Side-chain swaps in a nanobody designed against a DUF1883 protein

The target is a DUF1883 domain-containing protein from Enterobacter bugandensis.

Target sequence: MDNVVAEKLFLKENDGVRVNSNDRCAIFLLNDFELNSFISALKRGMLTPVYQSTPVEVFSPSSEIWNVVICFQGAARKIRFNMERIESLD

Starting nanobody, numbered sequentially along the chain: QVQLQESGGGLVQPGGSLRLSCAASGSTFPIFTMGWYRQVPGKERELVATILFDGGTNFADSARGRFTISRGNAKNTVYLQMNNLKPEDTAVYYCWSRVLNPGQTDTWGQGTQVTVSS

In silico complex, binder last:
Amino acid sequence: MDNVVAEKLFLKENDGVRVNSNDRCAIFLLNDFELNSFISALKRGMLTPVYQSTPVEVFSPSSEIWNVVICFQGAARKIRFNMERIESLD
Amino acid sequence: QVQLQESGGGLVQPGGSLRLSCAASGSTFPIFTMGWYRQVPGKERELVATILFDGGTNFADSARGRFTISRGNAKNTVYLQMNNLKPEDTAVYYCWSRVLNPGQTDTWGQGTQVTVSS
Repeated sequence: MDNVVAEKLFLKENDGVRVNSNDRCAIFLLNDFELNSFISALKRGMLTPVYQSTPVEVFSPSSEIWNVVICFQGAARKIRFNMERIESLD
Repeated sequence: QVQLQESGGGLVQPGGSLRLSCAASGSTFPIFTMGWYRQVPGKERELVATILFDGGTNFADSARGRFTISRGNAKNTVYLQMNNLKPEDTAVYYCWSRVLNPGQTDTWGQGTQVTVSS
């Protein structure tokens, strides 16, 4: 039951990521330090994502390399998704 | 809706110590990460230290060995103990928190000035 994907991406402060999918999902920006604790919390049932219909967006609080973590609900027979970078223009 | 209240900044001589405090309120979900960033005018905000809900800690290289971070388990409070302070530690220090549910929300405090001057 591996409905979690992660990908590293550099994001400037206030840039974001948009996920589009045929499945409901939740997305998170986590640094490497947070990632292990997050995965452990998921497996132990200490954290249950609130899944939303796409598009789902998250925005970076600071300029650094993030793990973009996507948690899918898993209702779709085959999960399809894409990620788009959102650049802050304001 | 998380709100952060900071305290403990001020003026200190090189080699001195300061303790920063930050109290979070208004979260219905556990706060996953709390921590401190700092910013010098004209530069980007940089990480100083973080602490996870499970007690794990992480430090920037500039802080490692001089600063410690702790978190009150019964309270959403984080403390930064800064020892052996140097002029280059002068900055505005921002408390920061991260809640992951129902969607990820990062919250910043208003900032507290730390000035290390001989």

All structures and binding outcomes here are computed predictions, not measurements.

Round 1 puts tyrosine in place of Phe29 in the binder's CDR1, serine in place of Gly56 in CDR2 and isoleucine in place of Pro102 in CDR3. Phe29 has no stable contact, Gly56 grazes target Phe33, and Pro102 rests on target Val50. Computed binding is essentially unchanged, so the starting design remains the running best. Tyr29 and Ile102 both meet target Val50, and Ser56 packs against target Phe33. Lost hydrogen bonds, including one from binder Arg98 to the target backbone, may offset these additions.

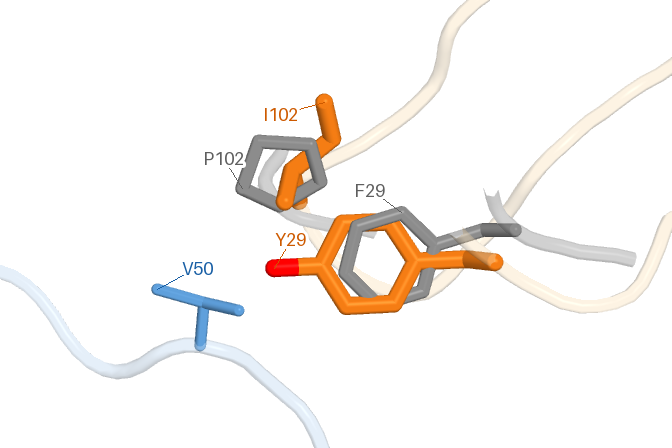
Isoleucine in place of Pro102 and tyrosine in place of Phe29, with old side chains gray, new ones orange and target Val50 blue. Here and below, any dashes link polar atoms that lie close in one sampled model; the description keeps to bonds found in a majority of the models.

Round 2 tries methionine in place of binder Pro102, which lies against target Val50. The variant is predicted to bind worse and is dropped. Methionine keeps that contact, but binder Gln104 leaves target Val58. A flexible side chain may hold CDR3 less firmly than the proline ring does.

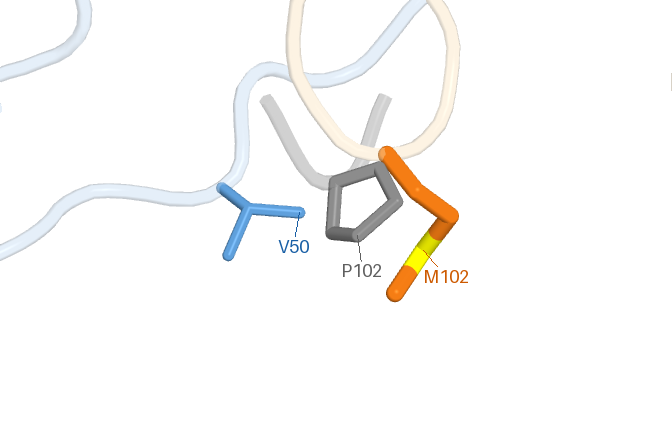
Methionine in place of Pro102, beside target Val50.

Round 3 places proline in place of Gly103, a CDR3 residue with no lasting target contact. The design outperforms the running best in silico and replaces it. Pro103 makes no stable contact either, although binder Thr50 now reaches target Phe33. Proline restricts the backbone where glycine frees it, so the gain plausibly comes from a stiffer loop.

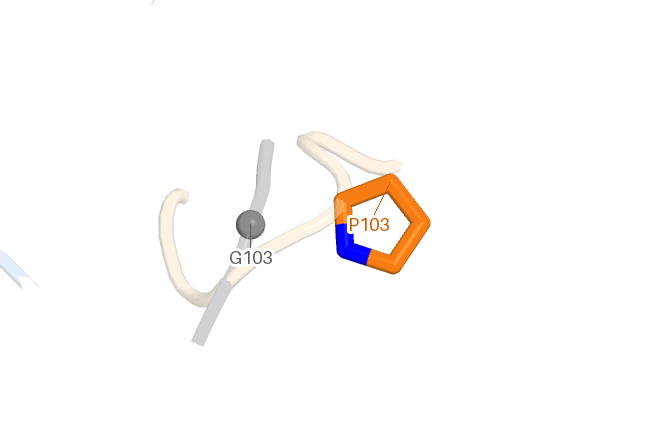
Proline in place of Gly103, with no target residue near enough to draw.

Round 4 combines tyrosine in place of binder Phe29, threonine in place of Leu52 and serine in place of Gly56. Phe29 has no regular partner, Leu52 in CDR2 packs on Phe33 and Glu34 of the target's helix, and Gly56 brushes Phe33. Computed binding goes up, and all three swaps are carried forward. Thr52 stays on target Phe33 and hydrogen-bonds to target Ser37, Ser56 also meets Phe33, and Tyr29 makes no stable contact. Small hydroxyl side chains may suit this partly polar helix face, but no single swap can be credited.

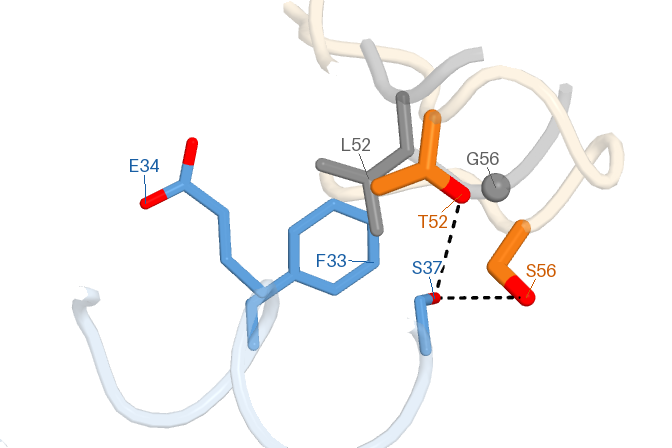
Threonine in place of Leu52 and serine in place of Gly56, with target Phe33, Glu34 and Ser37.

Round 5 tests threonine in place of Asp106, which sits late in CDR3 against target Pro61. The variant is far inferior by the score and is discarded. Threonine still touches Pro61, so the local contact does not explain the drop. Binder Thr52 and Ser56 both leave target Phe33, which may reflect a change in how the nanobody sits.

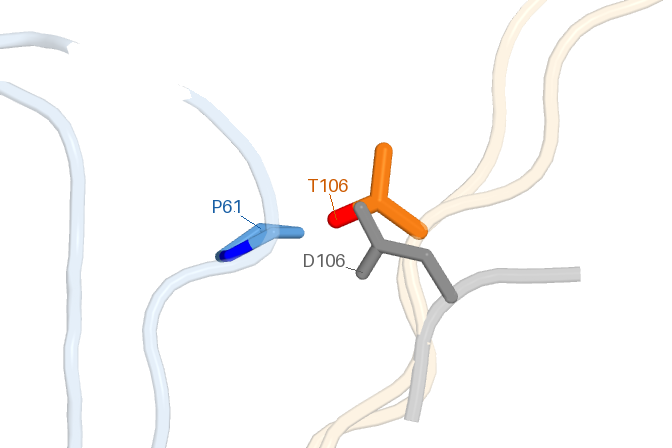
Threonine in place of Asp106, next to target Pro61.

Round 6 introduces isoleucine in place of binder Thr50, tyrosine in place of Asp54 and phenylalanine in place of Leu100. In CDR2, Thr50 skims target Phe33 and Asp54 hydrogen-bonds to target Ser37. Leu100 in CDR3 fills a hydrophobic patch formed by target Phe28, Leu30 and Phe38. The model rates this design much less likely to bind, and the running best stands. Ile50 packs on target Phe33 and Phe100 keeps leucine's partners, while Tyr54 trades the hydrogen bond for packing on target Ala41 and Met46. The missing bond or the added bulk could be responsible.

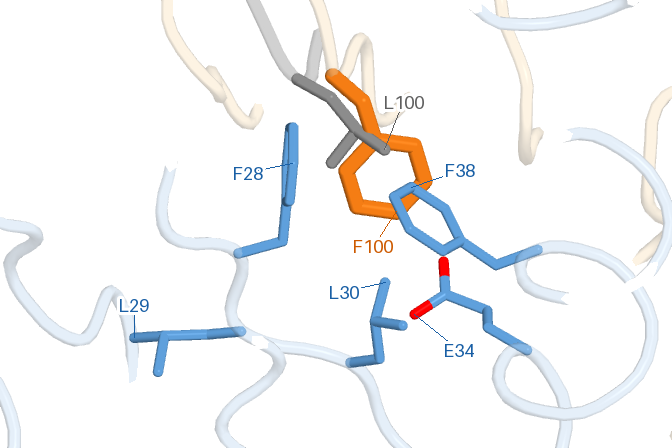
Phenylalanine in place of Leu100, among target Phe28, Leu29, Leu30, Glu34 and Phe38.

Round 7 uses serine in place of binder Phe53, glutamate in place of Asp54 and isoleucine in place of Leu100. Phe53 in CDR2 covers target Ala41 and Met46, Asp54 bonds to target Ser37, and Leu100 occupies the hydrophobic patch. Computed binding falls sharply, and the swaps are not kept. The nanobody shifts on the target, Ser53 has no steady partner, and Ile100 exchanges target Leu30 for Leu47. Glu54 gains a salt bridge to target Arg44 and a hydrogen bond to Ser40, which apparently cannot make up for the disturbed packing.

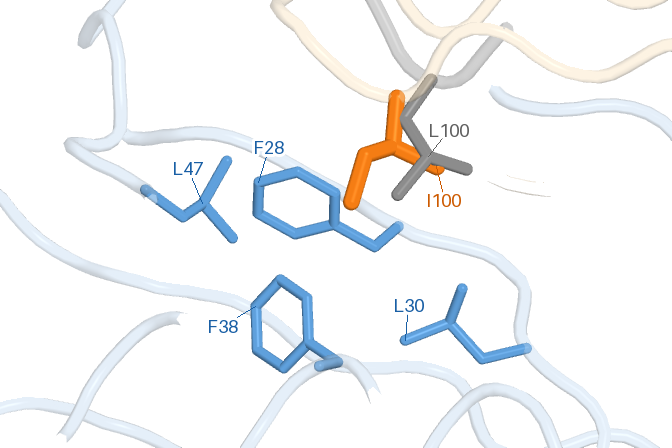
Isoleucine in place of Leu100, with target Phe28, Leu30, Phe38 and Leu47.

Round 8 has serine in place of Thr33, a CDR1 residue that hydrogen-bonds to target Glu34. The two designs are about level by the score, so threonine stays. Serine makes the same bond, suggesting that the hydroxyl matters more than the methyl group.

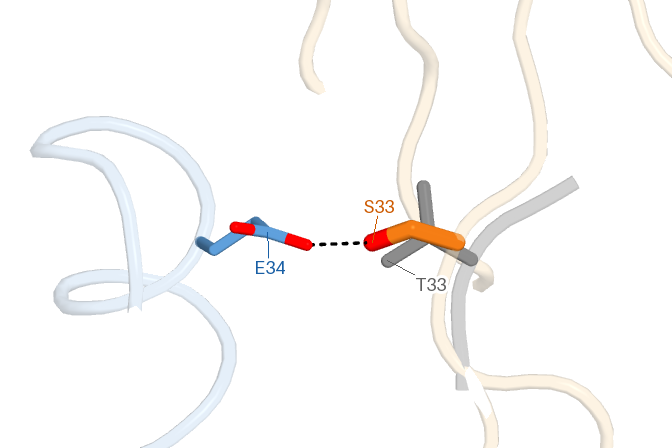
Serine in place of Thr33, facing target Glu34.

Round 9 restores glycine in place of binder Pro103, which has no stable contact with the target. This version underperforms in silico, and proline is retained. Glycine also lacks a partner, while binder Phe32 loses target Leu47 and binder Thr52 and Ser56 lose target Phe33. As in round 3, proline seems to act through the shape of the loop.

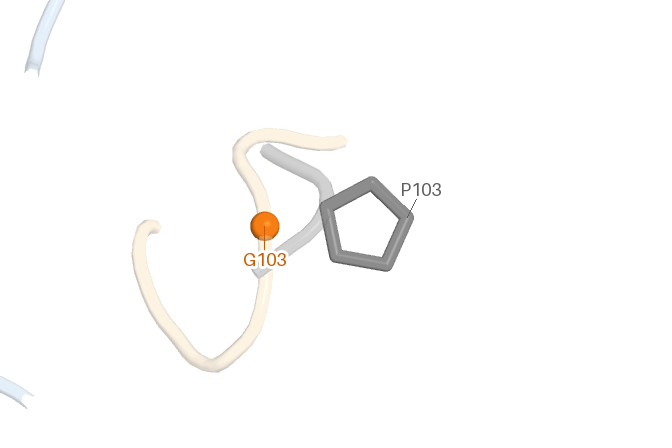
Glycine in place of Pro103, with no target residue within drawing range.

Round 10 brings valine in place of binder Phe53, lysine in place of Arg98 and valine in place of Leu100. Phe53 lies on target Ala41 and Met46, and Leu100 on the hydrophobic patch. Arg98 in CDR3 forms a salt bridge with target Glu34 and packs on target Trp66. The variant is predicted to bind much worse and is set aside. Lys98 keeps the salt bridge but loses Trp66, Val53 hardly reaches its partners, and Val100 holds only target Phe28. All three side chains are smaller, so the combined loss of packing is a likely cause.

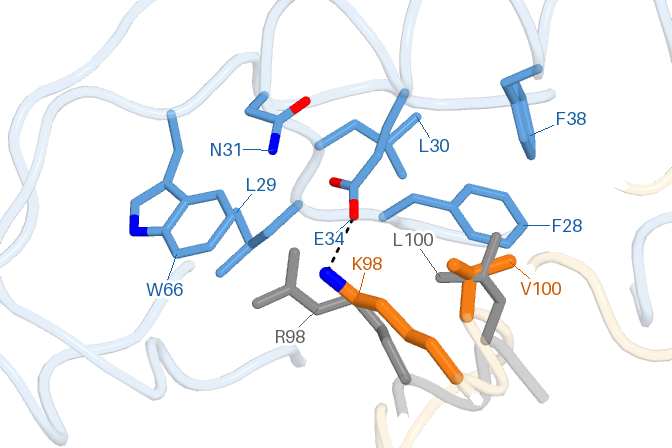
Lysine in place of Arg98 and valine in place of Leu100, near target Phe28, Leu30, Glu34, Phe38 and Trp66.

Round 11 puts phenylalanine in place of binder Tyr29, glycine in place of Ser56 and glutamine in place of Asp106. Tyr29 has no steady contact, Ser56 touches target Phe33, and Asp106 touches target Pro61. Computed binding goes down, leaving the running best as it is. Phe29 and Gly56 make no lasting contact, Gln106 stays on Pro61, and binder Pro102 loses target Val50 and Gln52. The loss could stem from the two reversals or, in line with round 5, from removing the aspartate.

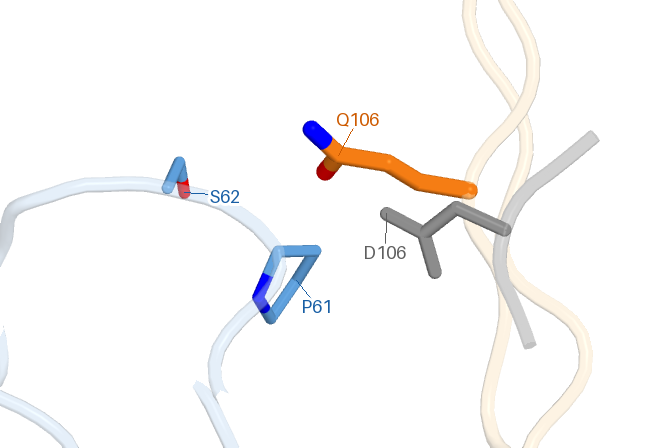
Glutamine in place of Asp106, beside target Pro61 and Ser62.

Round 12 examines tyrosine in place of Thr57, a CDR2 residue that only grazes target Phe33. Predicted binding hardly moves, and the swap is not adopted. The ring comes into no fuller contact with Phe33, so this position probably lies at the margin of the interface.

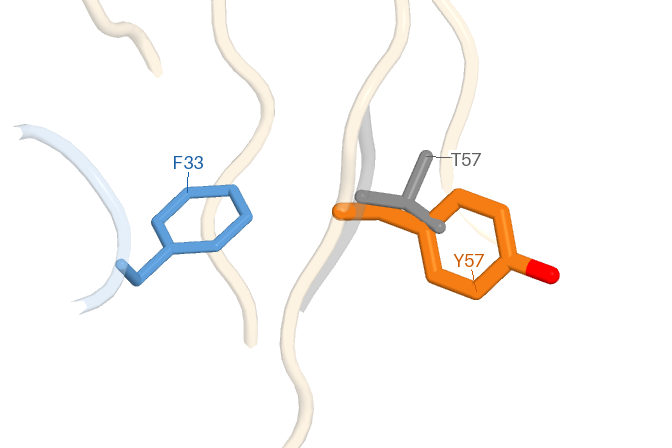
Tyrosine in place of Thr57, near target Phe33.

Round 13 changes CDR2, with lysine in place of Thr50, leucine in place of Phe53 and valine in place of Asn58. Thr50 brushes target Phe33, Asn58 packs on it, and Phe53 covers target Ala41 and Met46. By the model, the design is about as likely to bind as the running best, which is kept. Lys50 and Val58 both contact target Phe33, and Leu53 lies on target Met46 and Leu47. The swaps may each be neutral, or their effects may cancel.

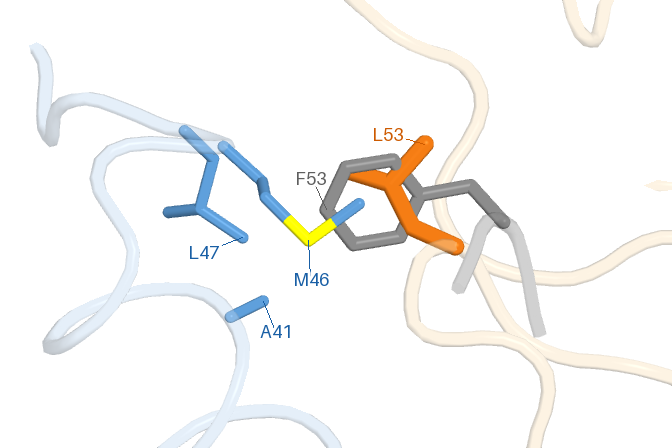
Leucine in place of Phe53, with target Ala41, Met46 and Leu47.

Round 14 tests glutamine in place of binder Arg98, the partner of target Glu34 and Trp66. The variant underperforms in silico by a wide margin, so arginine stays. Gln98 hydrogen-bonds to Glu34, but both the salt bridge and the Trp66 contact disappear. This single swap suggests that the site needs arginine's positive charge, its long reach, or both.

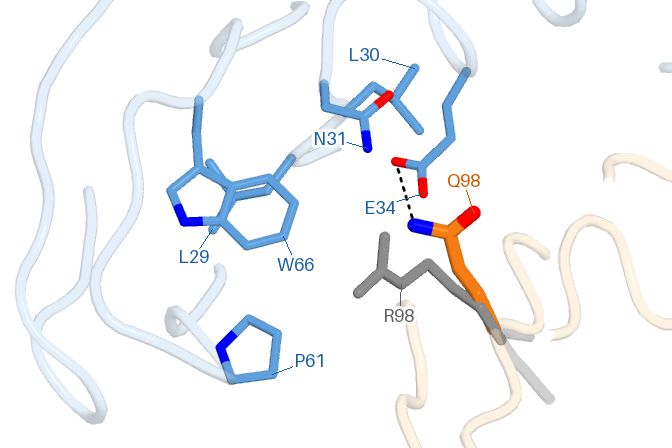
Glutamine in place of Arg98, with target residues including Glu34, Pro61 and Trp66.

Round 15 joins asparagine in place of binder Phe53, histidine in place of Arg98 and tyrosine in place of Pro102. Phe53 packs on target Ala41 and Met46, Arg98 on target Glu34 and Trp66, and Pro102 on target Val50 and Gln52. Computed binding drops steeply, and none of the swaps is kept. Asn53 has no stable partner and Tyr102 makes only glancing contacts. His98 hydrogen-bonds to Glu34 without a salt bridge or Trp66 packing. That resembles round 14, though any of the three swaps may contribute.

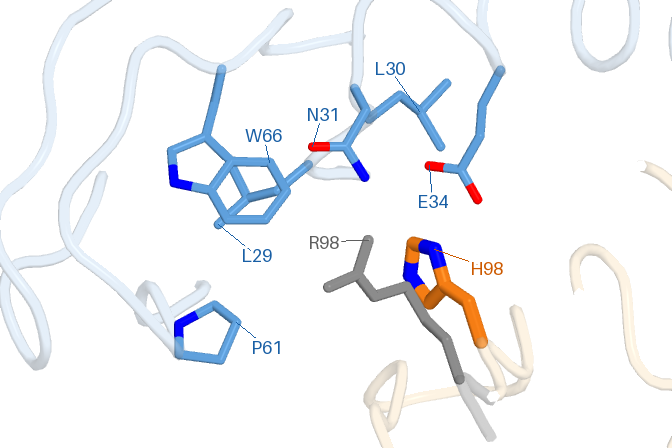
Histidine in place of Arg98, with target residues including Glu34, Pro61 and Trp66.

Round 16 tries leucine in place of binder Phe53 on its own, at the contact with target Ala41 and Met46. The design is superior by the score and becomes the running best. Leu53 packs on target Met46 and Leu47, while neighbouring binder Asp54 adds a hydrogen bond to target Ser40 and packing on Ser37 and Met46. Leucine probably fits this nonpolar loop better than a flat ring and lets Asp54 settle against the helix. In hindsight, the other two swaps of round 13 appear together to have cancelled this benefit.

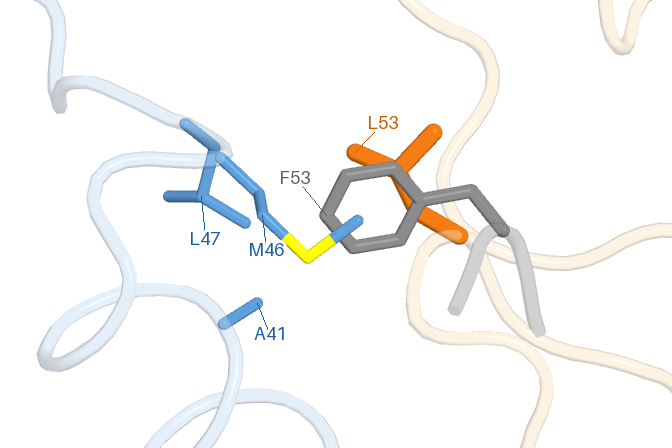
Leucine in place of Phe53 as a lone swap, with target Ala41, Met46 and Leu47.

The round 16 design is the best overall. It carries Tyr29, Thr52, Leu53, Ser56 and Pro103, has a confidently modelled interface, and is predicted to bind far better than the starting nanobody.

Its sequence is: QVQLQESGGGLVQPGGSLRLSCAASGSTYPIFTMGWYRQVPGKERELVATITLDGSTNFADSARGRFTISRGNAKNTVYLQMNNLKPEDTAVYYCWSRVLNPPQTDTWGQGTQVTVSS

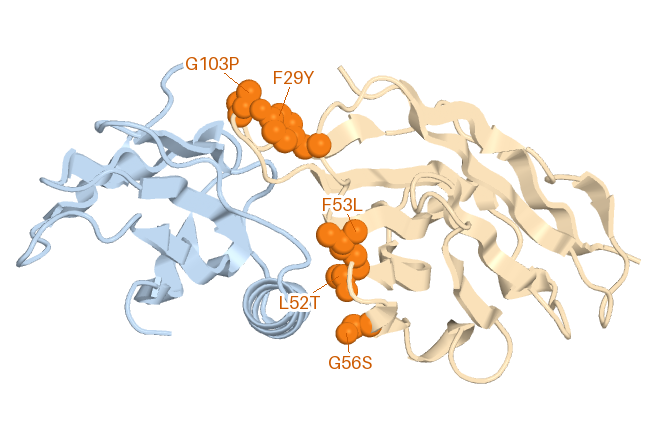
The whole final complex, with the target pale blue, the binder pale orange and the side chains that differ from the start as orange spheres.

Against this target, the predictions favor arginine at binder position 98, pairing with target Glu34 and lying against Trp66, and a hydroxyl at binder position 33 for the same glutamate. They favor leucine at binder position 53 for target Met46 and Leu47. Binder Leu100 fills the target's patch of Phe28, Leu30 and Phe38, although its replacements were tested only alongside other swaps. Along the target's helix, the favored design sets small polar binder residues, Thr52, Asp54 and Ser56, against Phe33, Ser37 and Ser40, with binder Phe32 packing on Phe38. In CDR3, the predictions favor prolines at 102 and 103 and aspartate at 106.

The swaps to avoid, by the model, are those that remove binder Arg98 or Asp106 or loosen the proline pair. Small or polar residues at binder position 53 appear only in designs with much poorer computed binding, and added bulk at position 57 brings no predicted gain.